Changing a nanobody against a CaiF/GrlA family regulator

The target was a CaiF/GrlA family transcriptional regulator from Enterobacteriaceae.

Target sequence: MARKLKINPVIPECVADLKGYPLYIIVAYWGLRNNKTLTTTDVSRNFLITQQQSYDVLTYIYQEAQKQITATKRTLFNEHKRRISAFRILDIDKGILRTPKKRLHMPATTIYQLSQ

Starting nanobody, numbered sequentially along the chain: QVQLVESGGGPVEAGGSLRLSCAASGRTSSIEFMAWFRQAPGKEREFLSVLNWENGLSSIADSVKGRFTMSRDPAKITVYLQMNGLKPEDTAVYYCAASSEGPYNDDDLEKYFDDWGQGTQVTVSS

This is the structural model for those sequences.
Amino acid sequence: MARKLKINPVIPECVADLKGYPLYIIVAYWGLRNNKTLTTTDVSRNFLITQQQSYDVLTYIYQEAQKQITATKRTLFNEHKRRISAFRILDIDKGILRTPKKRLHMPATTIYQLSQ
Amino acid sequence: QVQLVESGGGPVEAGGSLRLSCAASGRTSSIEFMAWFRQAPGKEREFLSVLNWENGLSSIADSVKGRFTMSRDPAKITVYLQMNGLKPEDTAVYYCAASSEGPYNDDDLEKYFDDWGQGTQVTVSS
Repeated sequence: MARKLKINPVIPECVADLKGYPLYIIVAYWGLRNNKTLTTTDVSRNFLITQQQSYDVLTYIYQEAQKQITATKRTLFNEHKRRISAFRILDIDKGILRTPKKRLHMPATTIYQLSQ
Repeated sequence: QVQLVESGGGPVEAGGSLRLSCAASGRTSSIEFMAWFRQAPGKEREFLSVLNWENGLSSIADSVKGRFTMSRDPAKITVYLQMNGLKPEDTAVYYCAASSEGPYNDDDLEKYFDDWGQGTQVTVSS
């Protein structure tokens, strides 16, 4: 069941070519192309999605998309001593882009489809 | 604390345009997001838009997408809501809000904003 979004997500320019793909693919390429460590906050700020949505996307990349996306996870702590998971995208199988844009609604999952 | 002052509201004819401003003062270094909400008489407060203060990236709610845009002027520590194609149903008090972190979820967005302005009235006549 897809989650209903009140805040419309945005796509950073450096991954705008991936518009229409499932959000986890777009976020993964954003991390890969920019060679940067991703946190829930970073994804939330740059895609203008909630922290819960950001957490769900990163968790899906790391736990469910392992066959196509190679990622590592580290635990950091913020200035409030709260645990932060930091992810790094190392590689993405190009076959992931053959995924039909229209058909990738995971039935009970954290995957968000960007609307146009 | 951050103090927020909205301005630019007033009467406008349907189809017209209006630009609202919200100037921030006080602990403005703590601002990570700014947002616009509105509340029509007898209705719940409605989310309209949010802006990432650091980079100016903004998002607009579906109900006003294509007609409203949000922007900022970092030198004046001010955000704007440009409203075009105004309709009588846009009549409401418009509120500016600021937060030091993004909402955790979108079930009750307004509770994630720490500071609020007093609001500015927009009245759209037919």

All structures and binding effects here came from computation, not measurement.

The first step made L57K and S58L in the binder's CDR2 loop, and calculations indicated that they strongly disfavored complex formation. L57 had rested against target V10, N46 and L48, while S58 only grazed the surface. The variant could not be placed reliably, so a poor match between charged lysine and this largely hydrophobic patch was only a possible cause. The starting design remained the incumbent, the best so far.

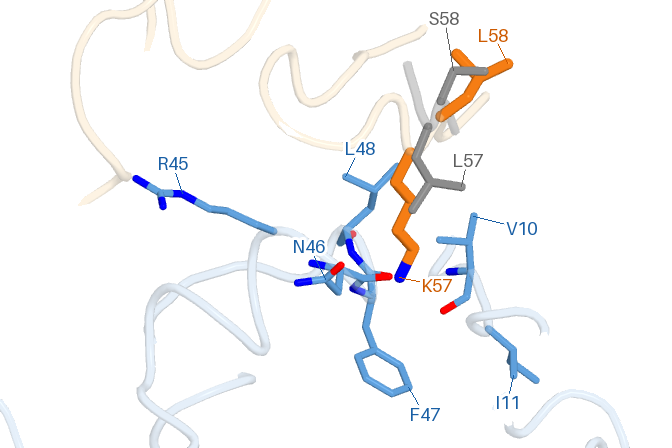
L57K and S58L laid onto the earlier pose near target V10, N46 and L48, with old side chains gray, new ones orange and target residues blue. Throughout, dashed lines are the polar contacts of just the one model drawn; a bond that most other predictions lack is treated as absent in the text.

With G102M, L109V and E110D in CDR3, the complex was predicted to form more readily. M102 kept glycine's backbone hydrogen bond to target Q51 and added packing against S44, L48 and I49, plausibly covering hydrophobic surface that glycine could not reach. The pose shifted, with V109 meeting target L5 where leucine had met K6 and I7. Position 110 made no lasting contact either way. All three changes entered the incumbent and shared the credit.

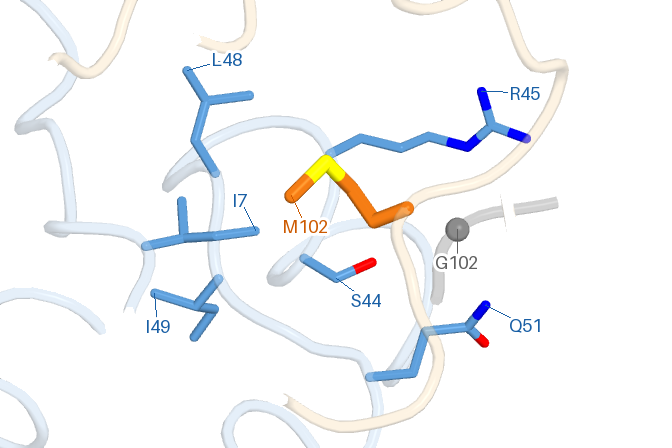
G102M beside target S44, L48, I49 and Q51.

What L57V, S59F and D108L did to modelled binding was reduce it sharply. Binder L57 had touched target V10, S59 had hydrogen-bonded to the backbone of N8, and D108 had brushed the target's N-terminus. No dependable pose emerged, though phenylalanine may have been too bulky for serine's place.

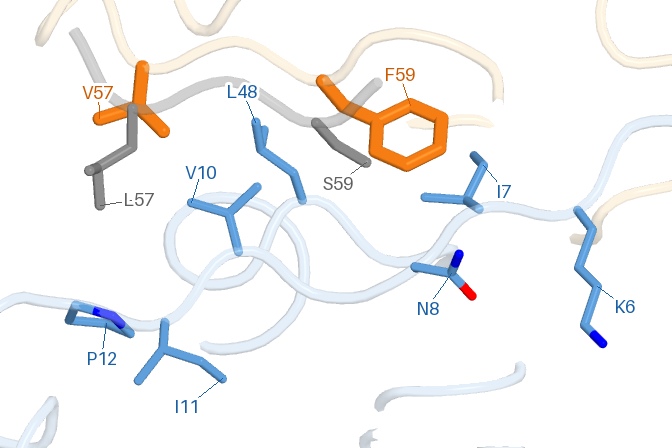
S59F and L57V near target I7, N8, V10 and L48.

N52I with S59G seemed to diminish predicted affinity greatly. Both original side chains had hydrogen-bonded to the target's backbone, N52 at R45 and S59 at N8. Neither replacement has a side chain capable of that, but without a trustworthy structure the two effects could not be separated.

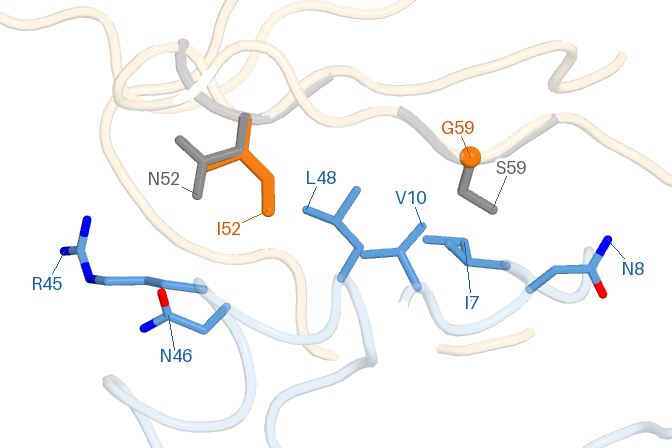
N52I and S59G laid onto the earlier pose near target N8 and R45.

In the S100W, N105H and D106Y variant, computed recognition of the target was poorer. W100, like serine, found no stable partner, while H105 settled against target Q52. D106 had shared a backbone hydrogen bond with target L5, whereas Y106 lay against K6, I7, T50 and Q53 and hydrogen-bonded to I7 and Q53. Elsewhere, binder F33 lost target L48, and binder Y104 lost its backbone bond to Q51. The new contacts may have come at the expense of better ones.

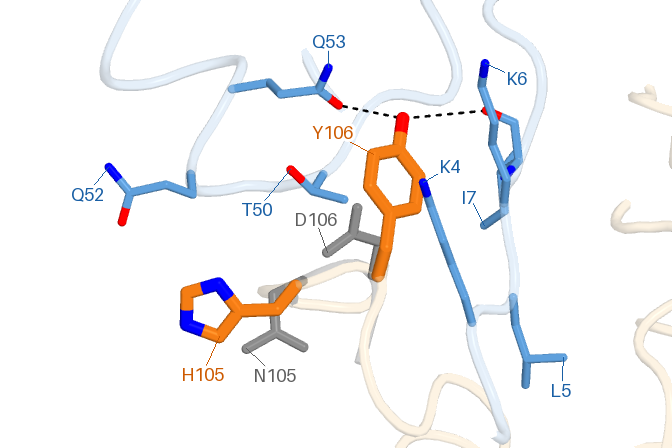
D106Y and N105H with target K6, I7, T50, Q52 and Q53.

Placed in the incumbent, S59F and D110W appeared highly unfavorable to predicted binding. Phenylalanine again removed the hydroxyl that bonded to target N8, and tryptophan replaced a residue with no persistent contact. The binder's placement was uncertain, but a second setback involving S59F suggested limited room there.

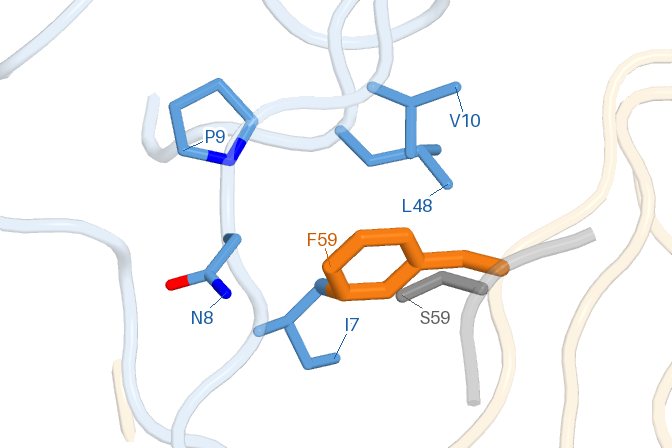
S59F near target I7, N8, P9 and V10.

Calculations indicated that M102V with D110L heavily disfavored the complex. V102 still touched target S44 and bonded to Q51, but traded methionine's packing against L48 and I49 for R45 and Q51. Binder Y104 also lost its backbone bond to Q51. L110 reached target R3 and L5, which aspartate had not held. Short, branched valine may have been unable to cover the hydrophobic patch, although L110 could also have contributed.

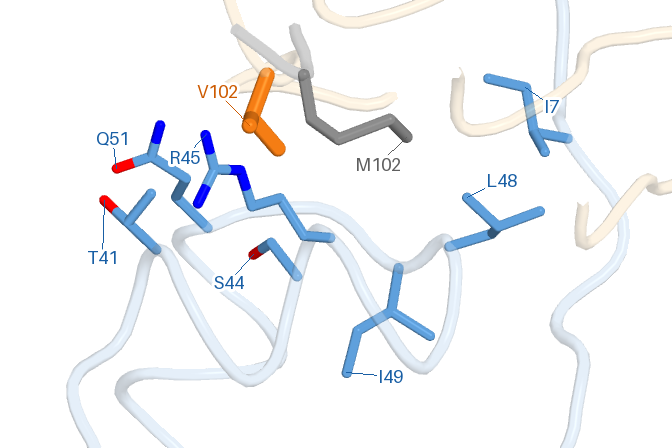
M102V among target S44, R45, L48, I49 and Q51.

After F33E and L57D, the complex was expected to form far less readily. F33, in CDR1, had lain against target R45 and L48, and L57 against V10. The binder now adopted a different pose, with E33 at target T72 and D57 making no regular contact. Carboxylates are costly to bury, which may explain why they did not stay beside the hydrophobic surface.

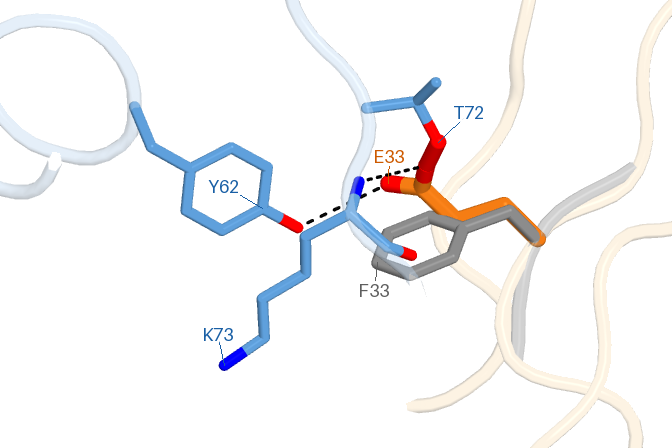
F33E near target Y62, T72 and K73, with the old binder laid onto the variant's pose.

The effect of L57N and S59G on modelled binding was to improve it, and both were carried forward. N57 kept leucine's contact with target V10, while G59 gave up the hydrogen bond to N8. Binder I60 and D62 also let go of N8, but D62 gained a backbone bond to target K6 and V109 reached target K4. Glycine perhaps let this stretch of the target settle differently. Its acceptance here also cast suspicion on N52I in the earlier pairing.

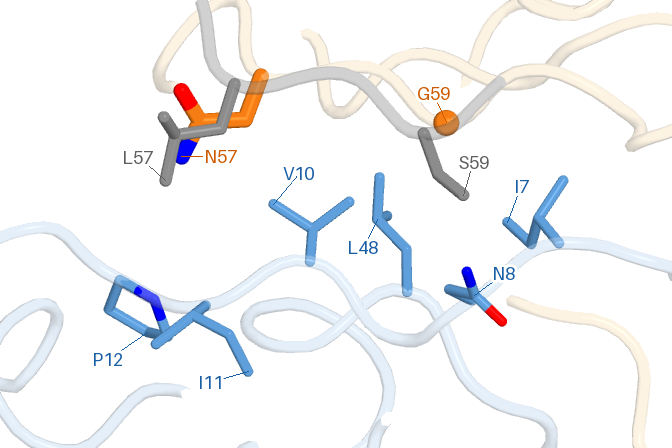
S59G and L57N beside target I7, N8, V10 and L48.

Together, F33Y, D107N and D110S seemed to cut predicted affinity severely. Tyrosine added a hydroxyl to the ring that had met target R45 and L48, and D107N removed the charge behind a salt bridge to target K4. D110 had no consistent partner. Any of these could have mattered, and there was no reliable pose to tell them apart.

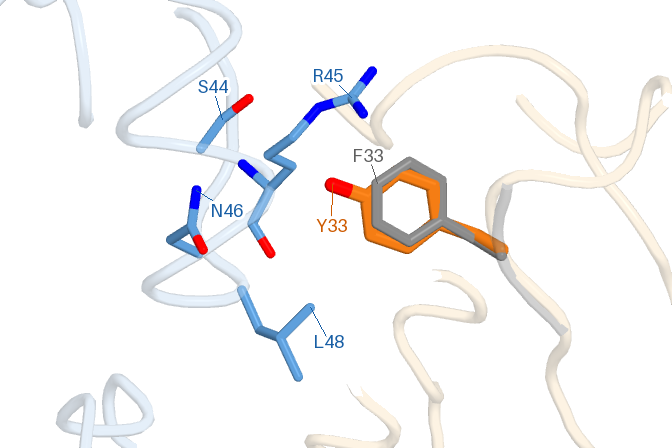
F33Y laid onto the earlier pose near target R45 and L48.

In the N52L and G59L variant, predicted recognition was much poorer. N52 had hydrogen-bonded to the backbone of target R45, and G59 had skimmed I7, V10 and L48. The complex could not be modelled with confidence, but the result fitted a need for a polar group at 52 and little bulk at 59.

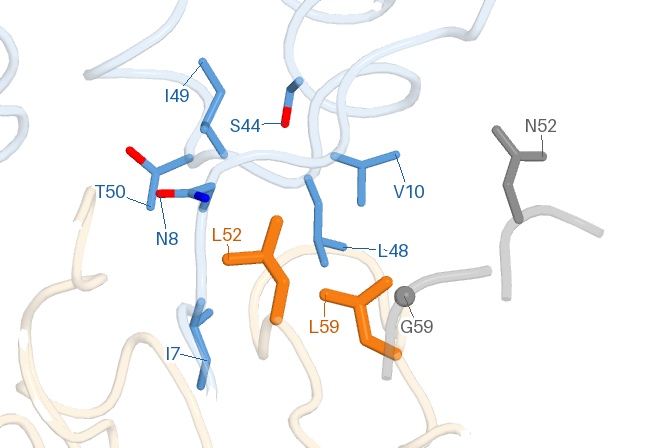
G59L and N52L with target I7, N8, V10 and L48.

F33I and N105D appeared favorable to computed binding, and both joined the incumbent. I33 touched target R45 and L48 more lightly than phenylalanine had, and D105 grazed T50 where asparagine had grazed T50 and Q52. Those contacts did not explain the gain, which may have arisen elsewhere. Binder framework residues E46 and F47 engaged target A2, the latter through a backbone hydrogen bond, and binder V50 met target L48.

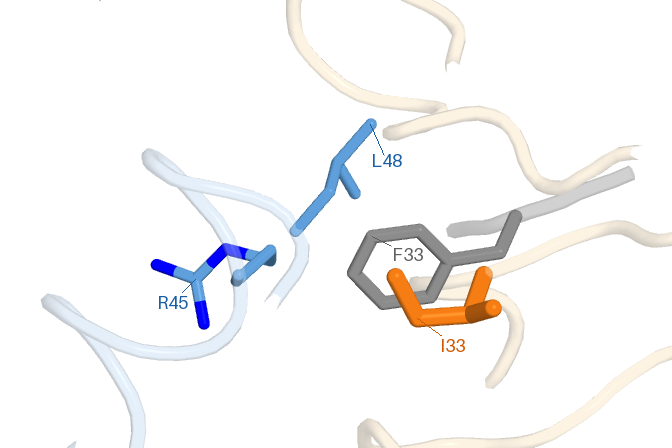
F33I beside target R45 and L48.

By calculation, S99G with D108Q was about neutral toward complex formation, so the incumbent stayed. Position 99 had no sustained contact before or after. Q108 lost aspartate's salt bridge to target R3 but still leaned against that residue, suggesting that the charge was dispensable.

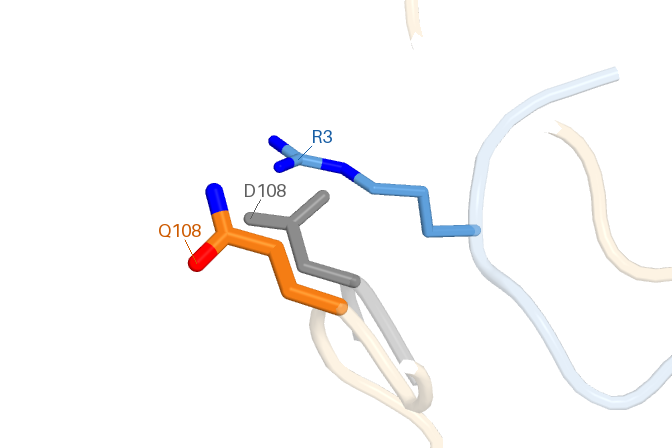
D108Q next to target R3.

With S58M, V109Y and D110E, the complex was predicted to form much less readily. V109 had nestled against target R3, K4 and L5, with a backbone bond to R3, whereas tyrosine merely brushed K6 and T50. E110 lost the contact that D110 had by now made with target R3, and position 58 stayed peripheral. The framework also lost contacts with target A2 and L5, so the large ring may have displaced the target's N-terminal segment.

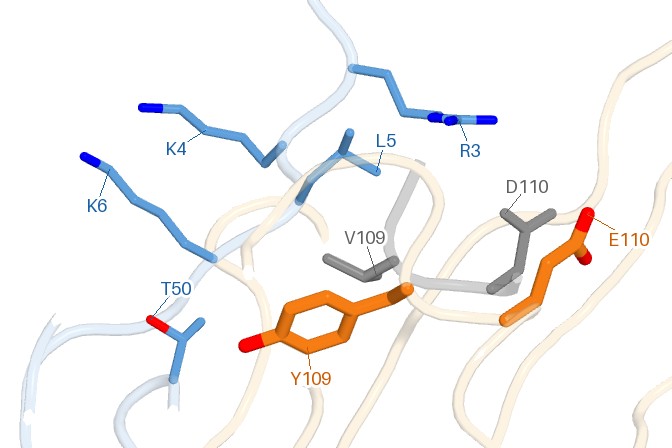
V109Y and D110E with target R3, K4, L5, K6 and T50.

What D106L and D110E did to predicted binding was weaken it greatly. D106 had touched target K4 and hydrogen-bonded to the backbone of L5, while leucine offered only packing against L5 and T50. Binder positions 108 and 110 lost their packing against target R3, and the framework again released A2. Since D110E featured in both this step and the previous one, even that conservative change could not be assumed harmless.

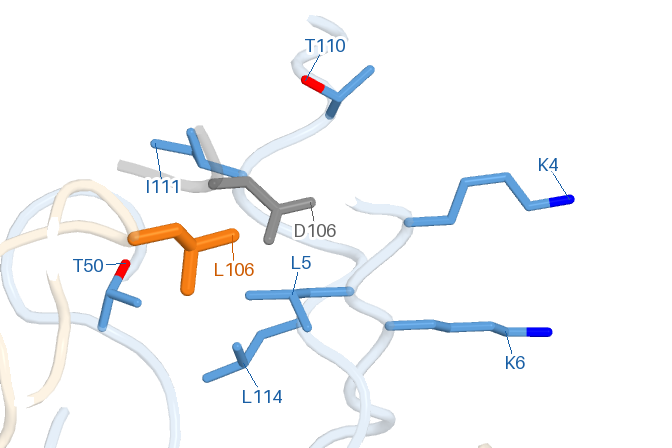
D106L near target K4, L5, K6 and T50.

G59D with Y104F seemed to lower modelled affinity steeply. Unlike glycine, D59 bonded to the backbone of target N8 and pressed against V10. F104 kept tyrosine's backbone bond to target Q52 but lost its other bond to Q52 and its backbone bond to Q51. Binder F47 also lost its bond to target A2. Restoring a bond to N8 was evidently not enough, though either change could have caused the decline.

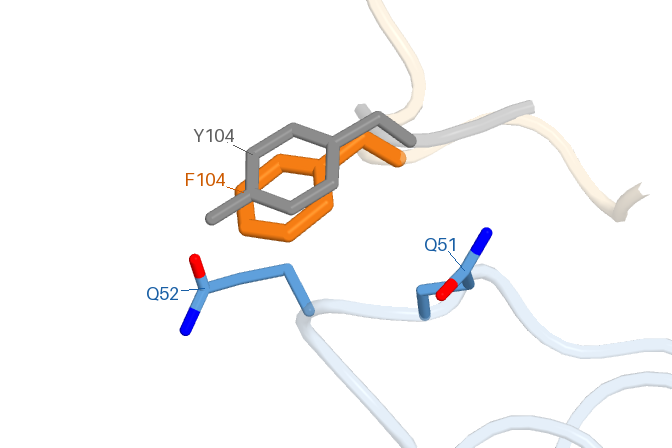
Y104F beside target Q51 and Q52.

In the S58A and D108Q variant, computed recognition was essentially intact, and the incumbent was kept. Alanine, like serine, lay at the fringe of target V10 and L48. Q108 again touched target R3 without a salt bridge, while binder E44 gained packing against R3 and D110 lost it.

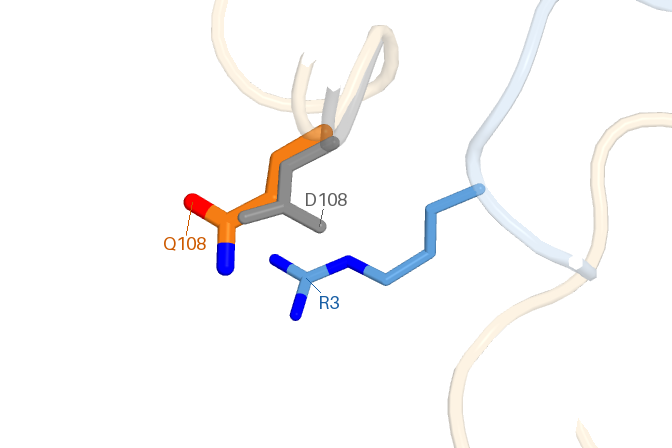
D108Q with target R3.

D106Q and D108N appeared inconsequential for predicted binding and were not adopted. Q106 gave up packing against target K4 but preserved hydrogen bonding to the L5 backbone and reached T50 and Q53. N108 replaced the salt bridge to target R3 with a hydrogen bond. Neutral polar side chains seemed able to stand in for both aspartates.

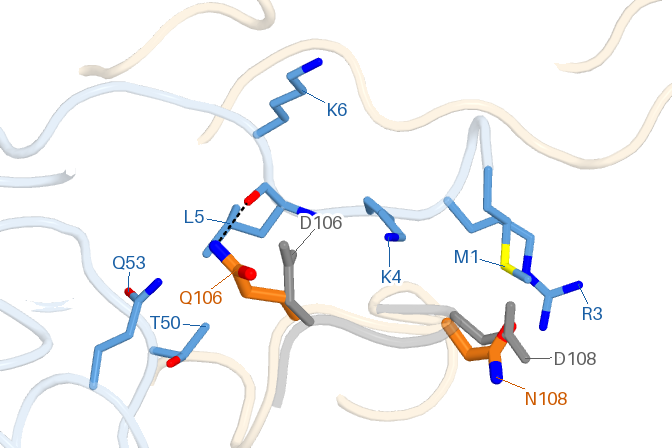
D106Q and D108N among target R3, K4, L5, T50 and Q53.

The best design overall carried F33I, L57N, S59G, G102M, N105D, L109V and E110D. It had a confidently modelled interface and was predicted to bind far better than the starting nanobody.

Final sequence: QVQLVESGGGPVEAGGSLRLSCAASGRTSSIEIMAWFRQAPGKEREFLSVLNWENGNSGIADSVKGRFTMSRDPAKITVYLQMNGLKPEDTAVYYCAASSEMPYDDDDVDKYFDDWGQGTQVTVSS

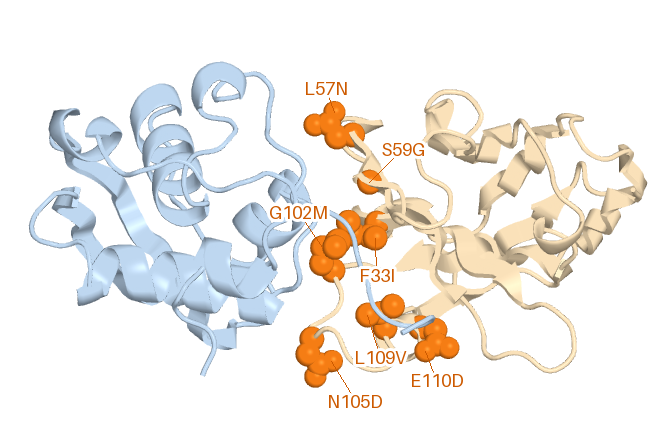
The whole final complex, with the target pale blue, the binder pale orange and side chains that differ from the start as orange spheres.

The predictions favored a binder that held two parts of this target. Along target residues 44 to 52, they favored a long hydrophobic side chain at binder 102 to reach L48 and I49, and backbone hydrogen bonds from binder 102 to 104 to Q51 and Q52. Target R45 was held by acidic E32 and polar N52. Along the target's N-terminal segment, they favored compact, hydrophobic V109, framework F47 against L5 and I7, and a hydrogen-bonding aspartate or glutamine at 106. Acidic binder residues E44, D107 and D108 faced target R3 and K4, although an amide served about as well at 108. Isoleucine at binder 33, asparagine at 57 and glycine at 59 completed the preferred combination.

The predictions went against variants with hydrophobic replacements at binder 52, charge at 57, bulk or charge at 59, glutamate or tyrosine at 33, valine at 102, leucine or tyrosine at 106, tyrosine at 109, or any replacement for D110. Because every step combined changes, these were patterns and not isolated effects. Several poorer variants gained local contacts while losing backbone bonds to target A2 or Q51, so the predictions favored keeping those bonds over simply adding contacts.